# A nanobody against the strand face of a competence protein

The surface covered by this nanobody was a set of strands and an adjoining loop on its target, a Bacillaceae competence protein. Alanine, valine, leucine and isoleucine made up a nonpolar patch, bordered by acidic and polar residues. All structures and outcomes described here were computed, and none was measured.

Target sequence: MDQLYIEKFLIRRETLCIMPFSNLFGERHAEIVGLEDESVLVKGPPHEVMNDSLQQLGSNLKGAMKGTKKVLGKVSMPPVRLCGLQDMFWFPHKAPFHEDTVWFSLHGIEDVAAIGVNKCAVLLINGKTVHLDISEKLFKNRMARAESYKYRIEKATGRTLTYLYNPPAGFKISE

Starting nanobody: DVQLQASGGGSVQAGGSLRLSCVASQNISSFDWMGWYRQVPGSQRERVALIYGSYTNYAGSVEGRFTISRDNAKNSIYLQMNNLKPEDSAVYYCRANRSFNYWGQGTQVTVSS

This is the structural model for those sequences.
Amino acid sequence: MDQLYIEKFLIRRETLCIMPFSNLFGERHAEIVGLEDESVLVKGPPHEVMNDSLQQLGSNLKGAMKGTKKVLGKVSMPPVRLCGLQDMFWFPHKAPFHEDTVWFSLHGIEDVAAIGVNKCAVLLINGKTVHLDISEKLFKNRMARAESYKYRIEKATGRTLTYLYNPPAGFKISE
Amino acid sequence: DVQLQASGGGSVQAGGSLRLSCVASQNISSFDWMGWYRQVPGSQRERVALIYGSYTNYAGSVEGRFTISRDNAKNSIYLQMNNLKPEDSAVYYCRANRSFNYWGQGTQVTVSS
């Protein structure tokens, strides 16, 4: 076997995106792009890696997407929350269960540029670039859904906890 | 380590022009991403213009008025700003990326009506 694939991978805060990878035999796997480490190869396409990580956290991908729709209403390609406390909100660049779909951490994106018709480049916070076959506008719409979901979860959770305990510690008022 | 030096800011009346320059300490032909960003106190830094490879991208608010360009022989990138408006007043920063994101120190642009 020319390459070693991890069978179980837990997405962490330093994980930035999960890319589809095809080996020399045409098998569909995933490449994990992290903040500081070299790429890690994981068995199965990106949506299976997402689902496995969610299962290790007590959920699953379909359930997480249903939860997002309860908060945002009817949306296609909904983002998912892996962990709100660690600011881990993830979203797909296209159909969630497609084997060619790239999954992105919301916090891991530095910039996005249009590169021709219906293509964009995504600059990650580690300085790496990912090319996608969707327009900058569509990709930013996916990002905006994730931002809206994060905002609503933080507002609902923070307001409830803040109201019950009045914990001003941890707030930073910036104008 | 790459150093970026931004210059060319100043005060100008509305409708005027300015040209910002950003000089890199290393050959700029190896950078993938180069751009200009601006920030008004109390706001987040926003993209104004960028070059990625052969592609240029502009914020909608400056499209048609601003032009980003590069001169590899001078290791410089430029932002030509025409028909300036008071809303364009900000500190302008250049950025370049190769293996890391590098930022220049800002240059102030002030547009008075």

Numbering is sequential along each chain and follows no antibody scheme. At the start, binder Trp33 in CDR1 lay on target Val112, Ala113, Ala121, Leu123 and Thr129. CDR2 covered the area around target Ile115, and Arg95 in CDR3 paired with target Glu110 and Asp111. Every mutation was made in the binder, on the best design so far, called the parent.

## CDR3 and the CDR2 edge

Asparagine in place of Arg98, with glycine in place of Phe100, made the modelled interaction stronger, and this variant became the parent. Position 98 only grazed target Gly127 before and after, and position 100 had no lasting contact in either form, so the contacts did not explain the gain.

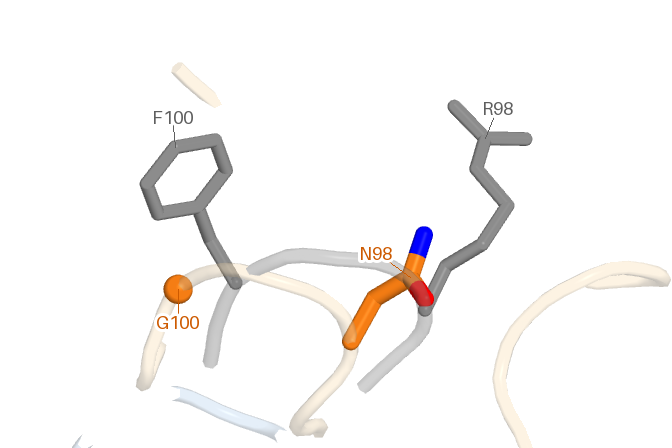
Asparagine in place of Arg98 and glycine in place of Phe100, with old side chains gray and new ones orange; target residues, otherwise blue, are too distant to appear. In every panel, a dashed line is a polar contact in that particular model; the discussion ignores those that don't recur across predictions.

Arginine in place of Asn57 and phenylalanine in place of Asn98 were predicted to be very damaging, leaving no reliable binding pose. Asn57 had rested on target Ala113 and hydrogen-bonded to the Ala114 backbone. A long, charged arginine may have fitted poorly so close to the strand, though neither mutation was tested alone.

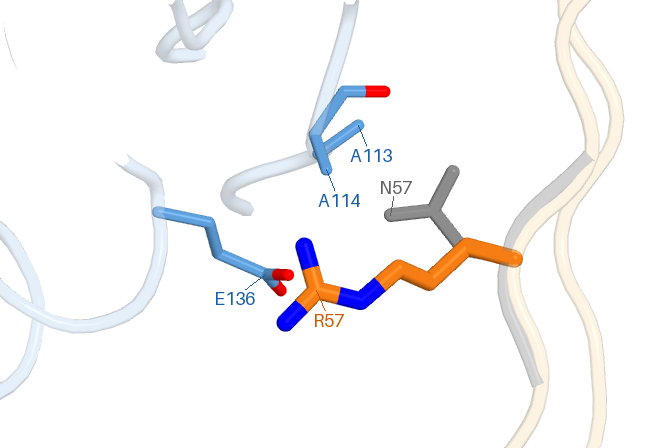
Arginine in place of Asn57, overlaid on the parent's pose beside target Ala113, Ala114 and Glu136.

With isoleucine in place of Tyr52, glutamine in place of Asn97 and asparagine in place of Ser99, the predicted effect was positive, and all three were carried forward. Ile52 kept the tyrosine's packing against target Ile115 and Ala121 but gave up Thr129 and the hydrogen bond to His131. The pose shifted, and binder Asp32 took over both contacts. Gln97 reached target Gly127 as well as Leu123, Asn99 came lightly against the target, and binder Gly100 gained a backbone-to-backbone hydrogen bond with target Asn126. The smaller residue at 52 may have made room for Asp32, but the credit could not be divided.

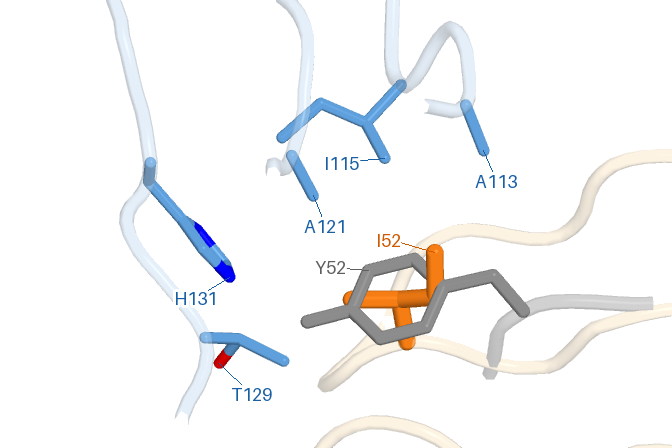
Isoleucine in place of Tyr52, near target Ile115, Ala121, Thr129 and His131.

Tyrosine in place of Ile52, valine in place of Thr56 and asparagine in place of Gln97 made the modelled interaction much weaker. Tyr52 reclaimed target Thr129 and His131 from binder Asp32, the pose moved, and binder Gly100 lost its backbone bond. Asn97 let go of target Gly127, while position 56 had no stable contact either way. This fitted the idea that Tyr52 and Asp32 competed for one site.

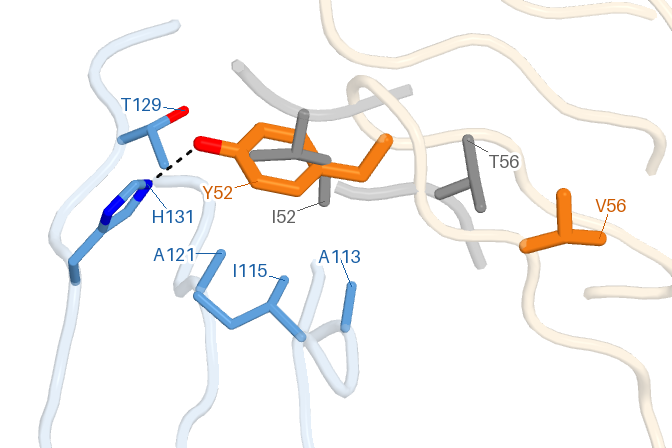
Tyrosine in place of Ile52 and valine in place of Thr56, with target Ile115, Thr129 and His131.

## CDR1 on the strands

Tyrosine in place of Trp33, together with serine in place of Asn99, had a strongly negative predicted effect, and the binder could not be placed with confidence. Trp33 had spanned target Asp111, Val112, Ala113, Ala121 and Leu123, whereas Asn99 had made only glancing contacts. Loss of the broad indole ring was therefore the likelier cause.

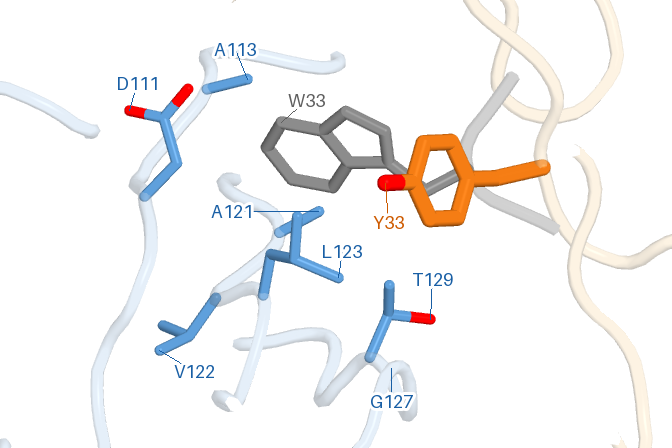
Tyrosine in place of Trp33, among target Asp111, Ala113, Ala121 and Leu123.

Asparagine in place of Asp32 was, by itself, predicted to be highly damaging. The hydrogen bond to target His131 disappeared, packing against Thr129 faded, and binder Gly100 lost its bond to target Asn126. A new salt bridge from binder Arg47 to target Glu136 came with an approach to the like-charged Lys140. Since the two side chains are nearly the same size, the histidine probably favored aspartate's charged carboxylate as a partner.

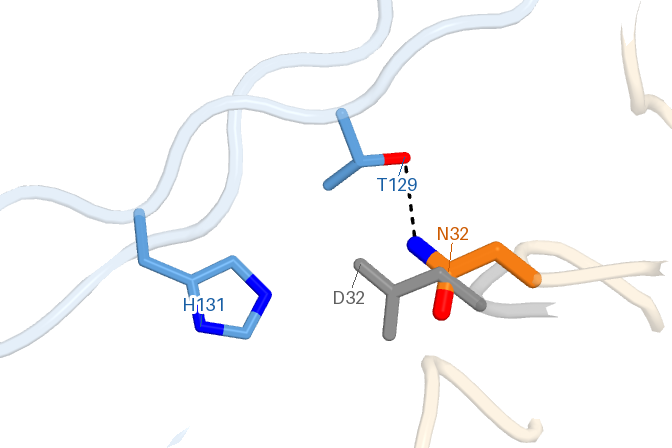
Asparagine in place of Asp32, beside target Thr129 and His131.

## The acidic and polar margins

The modelled interaction got weaker with isoleucine in place of Arg95 and arginine in place of Asn98. Arg98 took over the salt bridge to target Glu110 and leaned on Ile125, but the pose shifted. CDR1 gained contacts with target Gly127 and Lys128, while its Asp32 lost target His131 and its Trp33 lost target Asp111 and Val112. Making the bridge from a different position may have pulled CDR1 out of register.

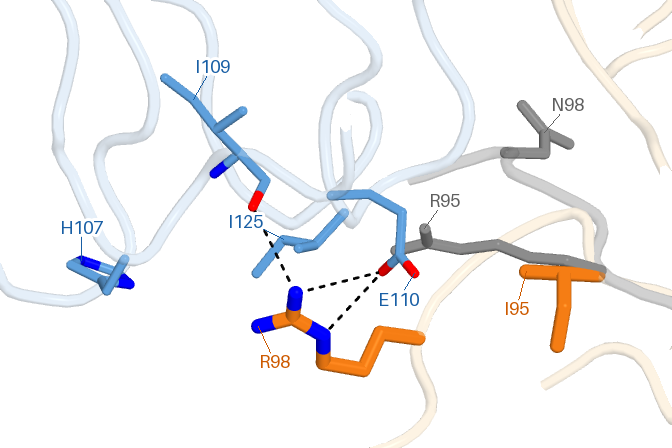
Isoleucine in place of Arg95 and arginine in place of Asn98 near target Glu110 and Ile125, with the parent overlaid on the new pose.

A variant with tyrosine in place of Arg95, asparagine in place of Gly100 and aspartate in place of Asn101 was predicted to bind far more weakly, with no dependable pose. It removed the salt bridge to target Glu110 and put a negative charge at a position near that glutamate. It also replaced the flexible glycine whose backbone had bonded to target Asn126. Any of these could have contributed.

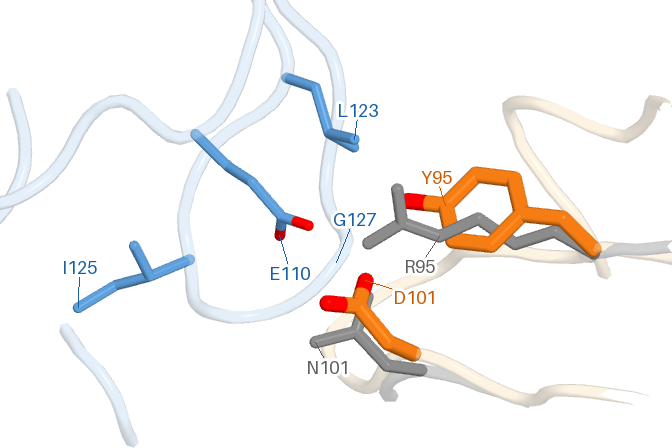
Tyrosine in place of Arg95 and aspartate in place of Asn101, overlaid on the parent's pose near target Glu110, Leu123 and Ile125.

For serine in place of Asp32 and tyrosine in place of Asn98, the predicted effect was strongly negative. Ser32 hydrogen-bonded to target Thr129 but not to His131, and position 98 found no steady partner before or after. Binder Arg47 again gained target Glu136 without rescuing the variant. The lost histidine bond seemed the best explanation.

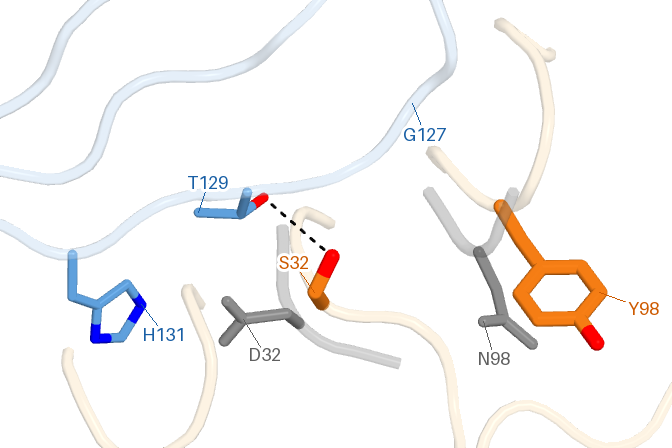
Serine in place of Asp32 and tyrosine in place of Asn98, with target Gly127, Thr129 and His131.

Asparagine in place of Gln97 was, by itself, predicted to be advantageous, and this variant became the parent. The shorter amide stayed against target Gly127 and withdrew from Leu123. That lost contact did not explain the gain, although a compact residue may have sat more easily beside the target loop. In hindsight, Asn97 was an unlikely culprit in the variant that restored Tyr52.

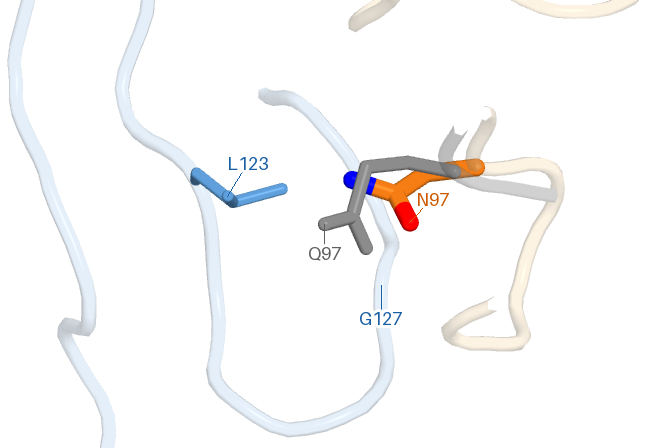
Asparagine in place of Gln97, beside target Leu123 and Gly127.

## The nonpolar patch and the neighboring loop

Alanine in place of Ile52, tyrosine in place of Asn98 and isoleucine in place of Asn99 weakened the modelled interaction greatly, and no convincing pose emerged. Both asparagines had only skimmed the target around Gly127, while Ile52 had covered target Ile115 and Ala121. Alanine may have been too small for that role, though its effect was not isolated.

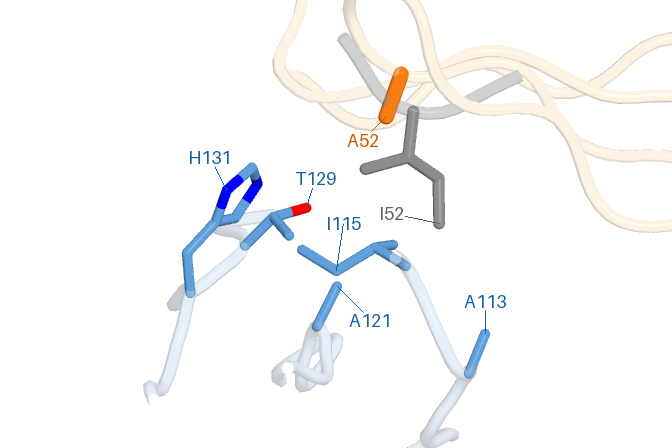
Alanine in place of Ile52, overlaid on the parent's pose near target Ile115 and Ala121.

Serine in place of Asp32, phenylalanine in place of Trp33 and tryptophan in place of Asn99 were predicted to be severely damaging. Phe33 retained only target Leu123 and Thr129 from the indole's wide footprint, and Ser32 lacked the bond to target His131. Trp99 settled against target Asp37 and Lys128, apparently too little to offset the losses in CDR1.

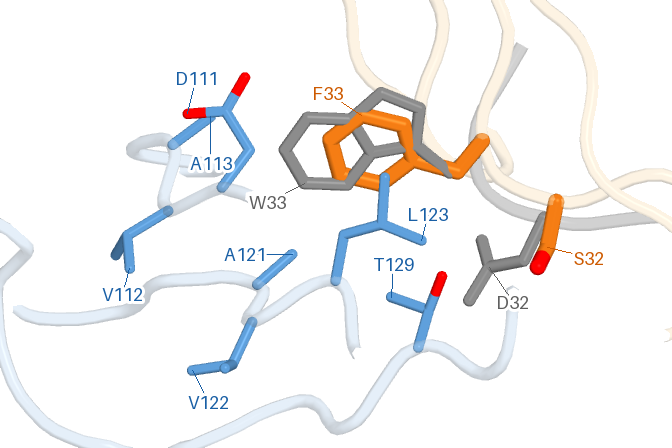
Phenylalanine in place of Trp33 and serine in place of Asp32, with target Ala113, Ala121, Leu123 and Thr129.

Asparagine in place of Arg95, glutamine in place of Asn97 and phenylalanine in place of Asn99 were predicted to be tolerated, with little net change, so the parent stayed. The salt bridge to target Glu110 went, as did binder Asn101's hydrogen bond to the target Ile125 backbone. Phe99 lay against target Asp37, Asn126 and Lys128, and Gln97 regained target Leu123. Arg95 was thus dispensable in this combination, perhaps because the added packing compensated.

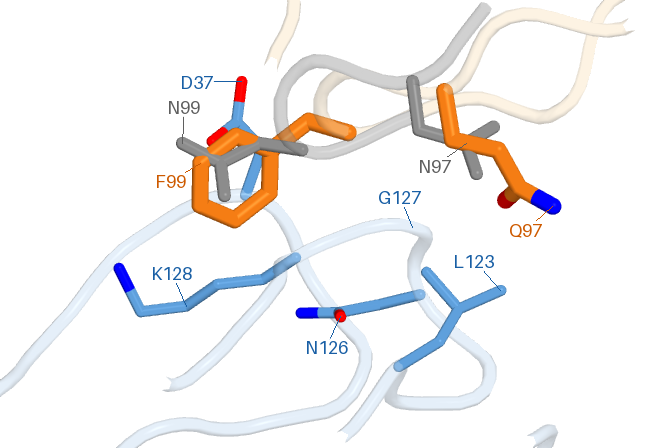
Phenylalanine in place of Asn99 and glutamine in place of Asn97, near target Asp37, Leu123, Asn126 and Lys128.

With tyrosine in place of both Arg95 and Asn99, and glutamine in place of Asn101, the modelled interaction got much weaker. Tyr95 traded the bridge to target Glu110 for contact with Leu123, Tyr99 merely brushed target Asp37 and Asn126, and Gln101 kept the bond to target Ile125. Binder Arg47 also approached the like-charged target Lys140. Here the lost bridge may have gone uncompensated, or tyrosine may have been too bulky at 95.

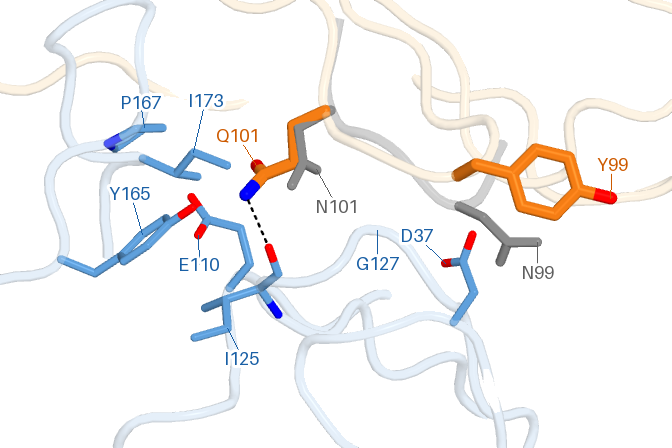
Glutamine in place of Asn101 and tyrosine in place of Asn99 near target Asp37, Glu110 and Ile125, with the parent overlaid on the new pose.

Threonine in place of Asp32, methionine in place of Asn97 and leucine in place of Asn101 had a large negative predicted effect. In a shifted pose, Thr32 bonded to the target Gly127 backbone instead of His131, and Met97 added contact with target Asn126. Leu101, whose side chain cannot hydrogen-bond, left target Ile125 for Glu110. Binder Trp33 slipped off target Asp111, Val112 and Ala113, suggesting that the polar contacts had helped hold it in position.

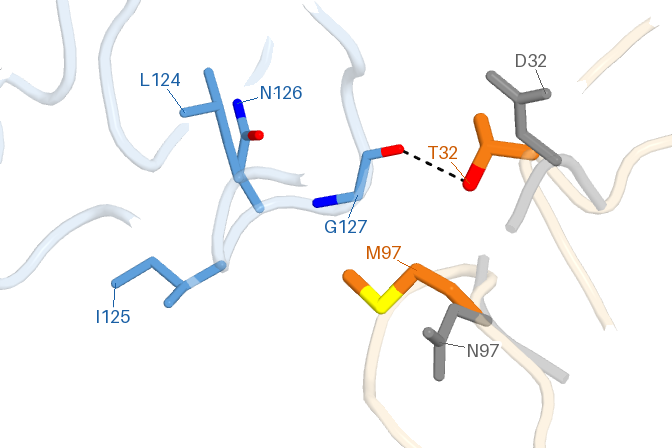
Threonine in place of Asp32 and methionine in place of Asn97 near target Asn126 and Gly127, with the parent overlaid on the new pose.

Glycine in place of Trp33 was predicted to be very damaging and left the pose unresolved. This single mutation removed the ring that had stretched from target Asp111, Val112 and Ala113 across to Ala121, Leu123 and Thr129. It was the most direct evidence that Trp33 anchored the modelled complex.

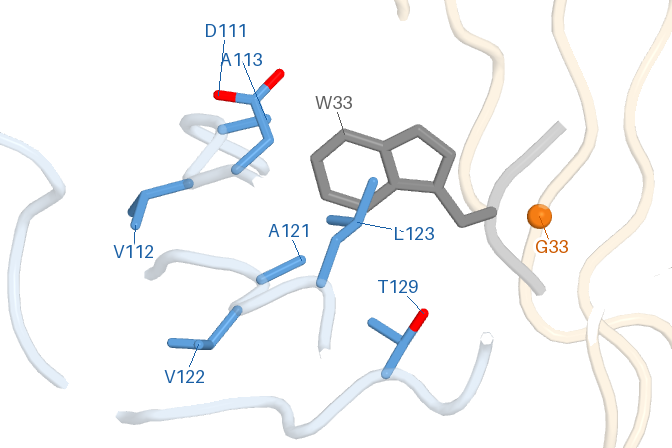
Glycine in place of Trp33, with target Asp111, Val112, Ala113, Ala121, Leu123 and Thr129.

## The interface as a whole

The best design was the variant made by the lone return to Asn97. It was predicted to bind far better than the start, with a confidently modelled interface. Its net mutations were isoleucine in place of Tyr52, asparagine in place of both Arg98 and Ser99, and glycine in place of Phe100.

Final nanobody: DVQLQASGGGSVQAGGSLRLSCVASQNISSFDWMGWYRQVPGSQRERVALIIGSYTNYAGSVEGRFTISRDNAKNSIYLQMNNLKPEDSAVYYCRANNNGNYWGQGTQVTVSS

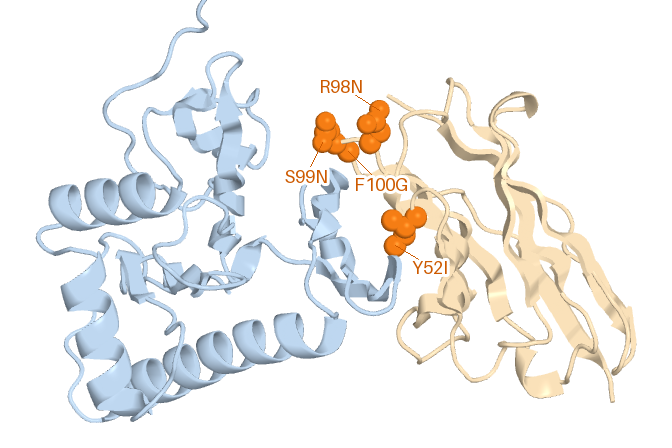
The final complex, with the target pale blue, the binder pale orange and side chains that differ from the start as orange spheres.

The predictions favored tryptophan at binder position 33 over the nonpolar patch, aspartate at 32 facing target His131, and a medium-sized aliphatic residue at 52 against target Ile115 and Ala121. Beside the target loop, they preferred asparagine to glutamine at 97, while binder Gly100 and Asn101 bonded to the backbone of target Asn126 and Ile125. Binder Arg95 and Arg47 met the charges of target Glu110 and Asp111, binder Tyr55 covered target Ile115, and binder Asn57 held the target Ala114 backbone.

They most clearly disfavored shrinking Trp33 or neutralizing Asp32. Tyrosine or alanine at 52, arginine at 57 and tyrosine at 95 also looked worth avoiding, although that evidence came from combined mutations. Losing Arg95 was tolerated only in the variant that also carried Phe99 and Gln97. Once Asp32 had engaged target His131, every variant that broke that bond was predicted to bind more weakly, whatever it gained elsewhere.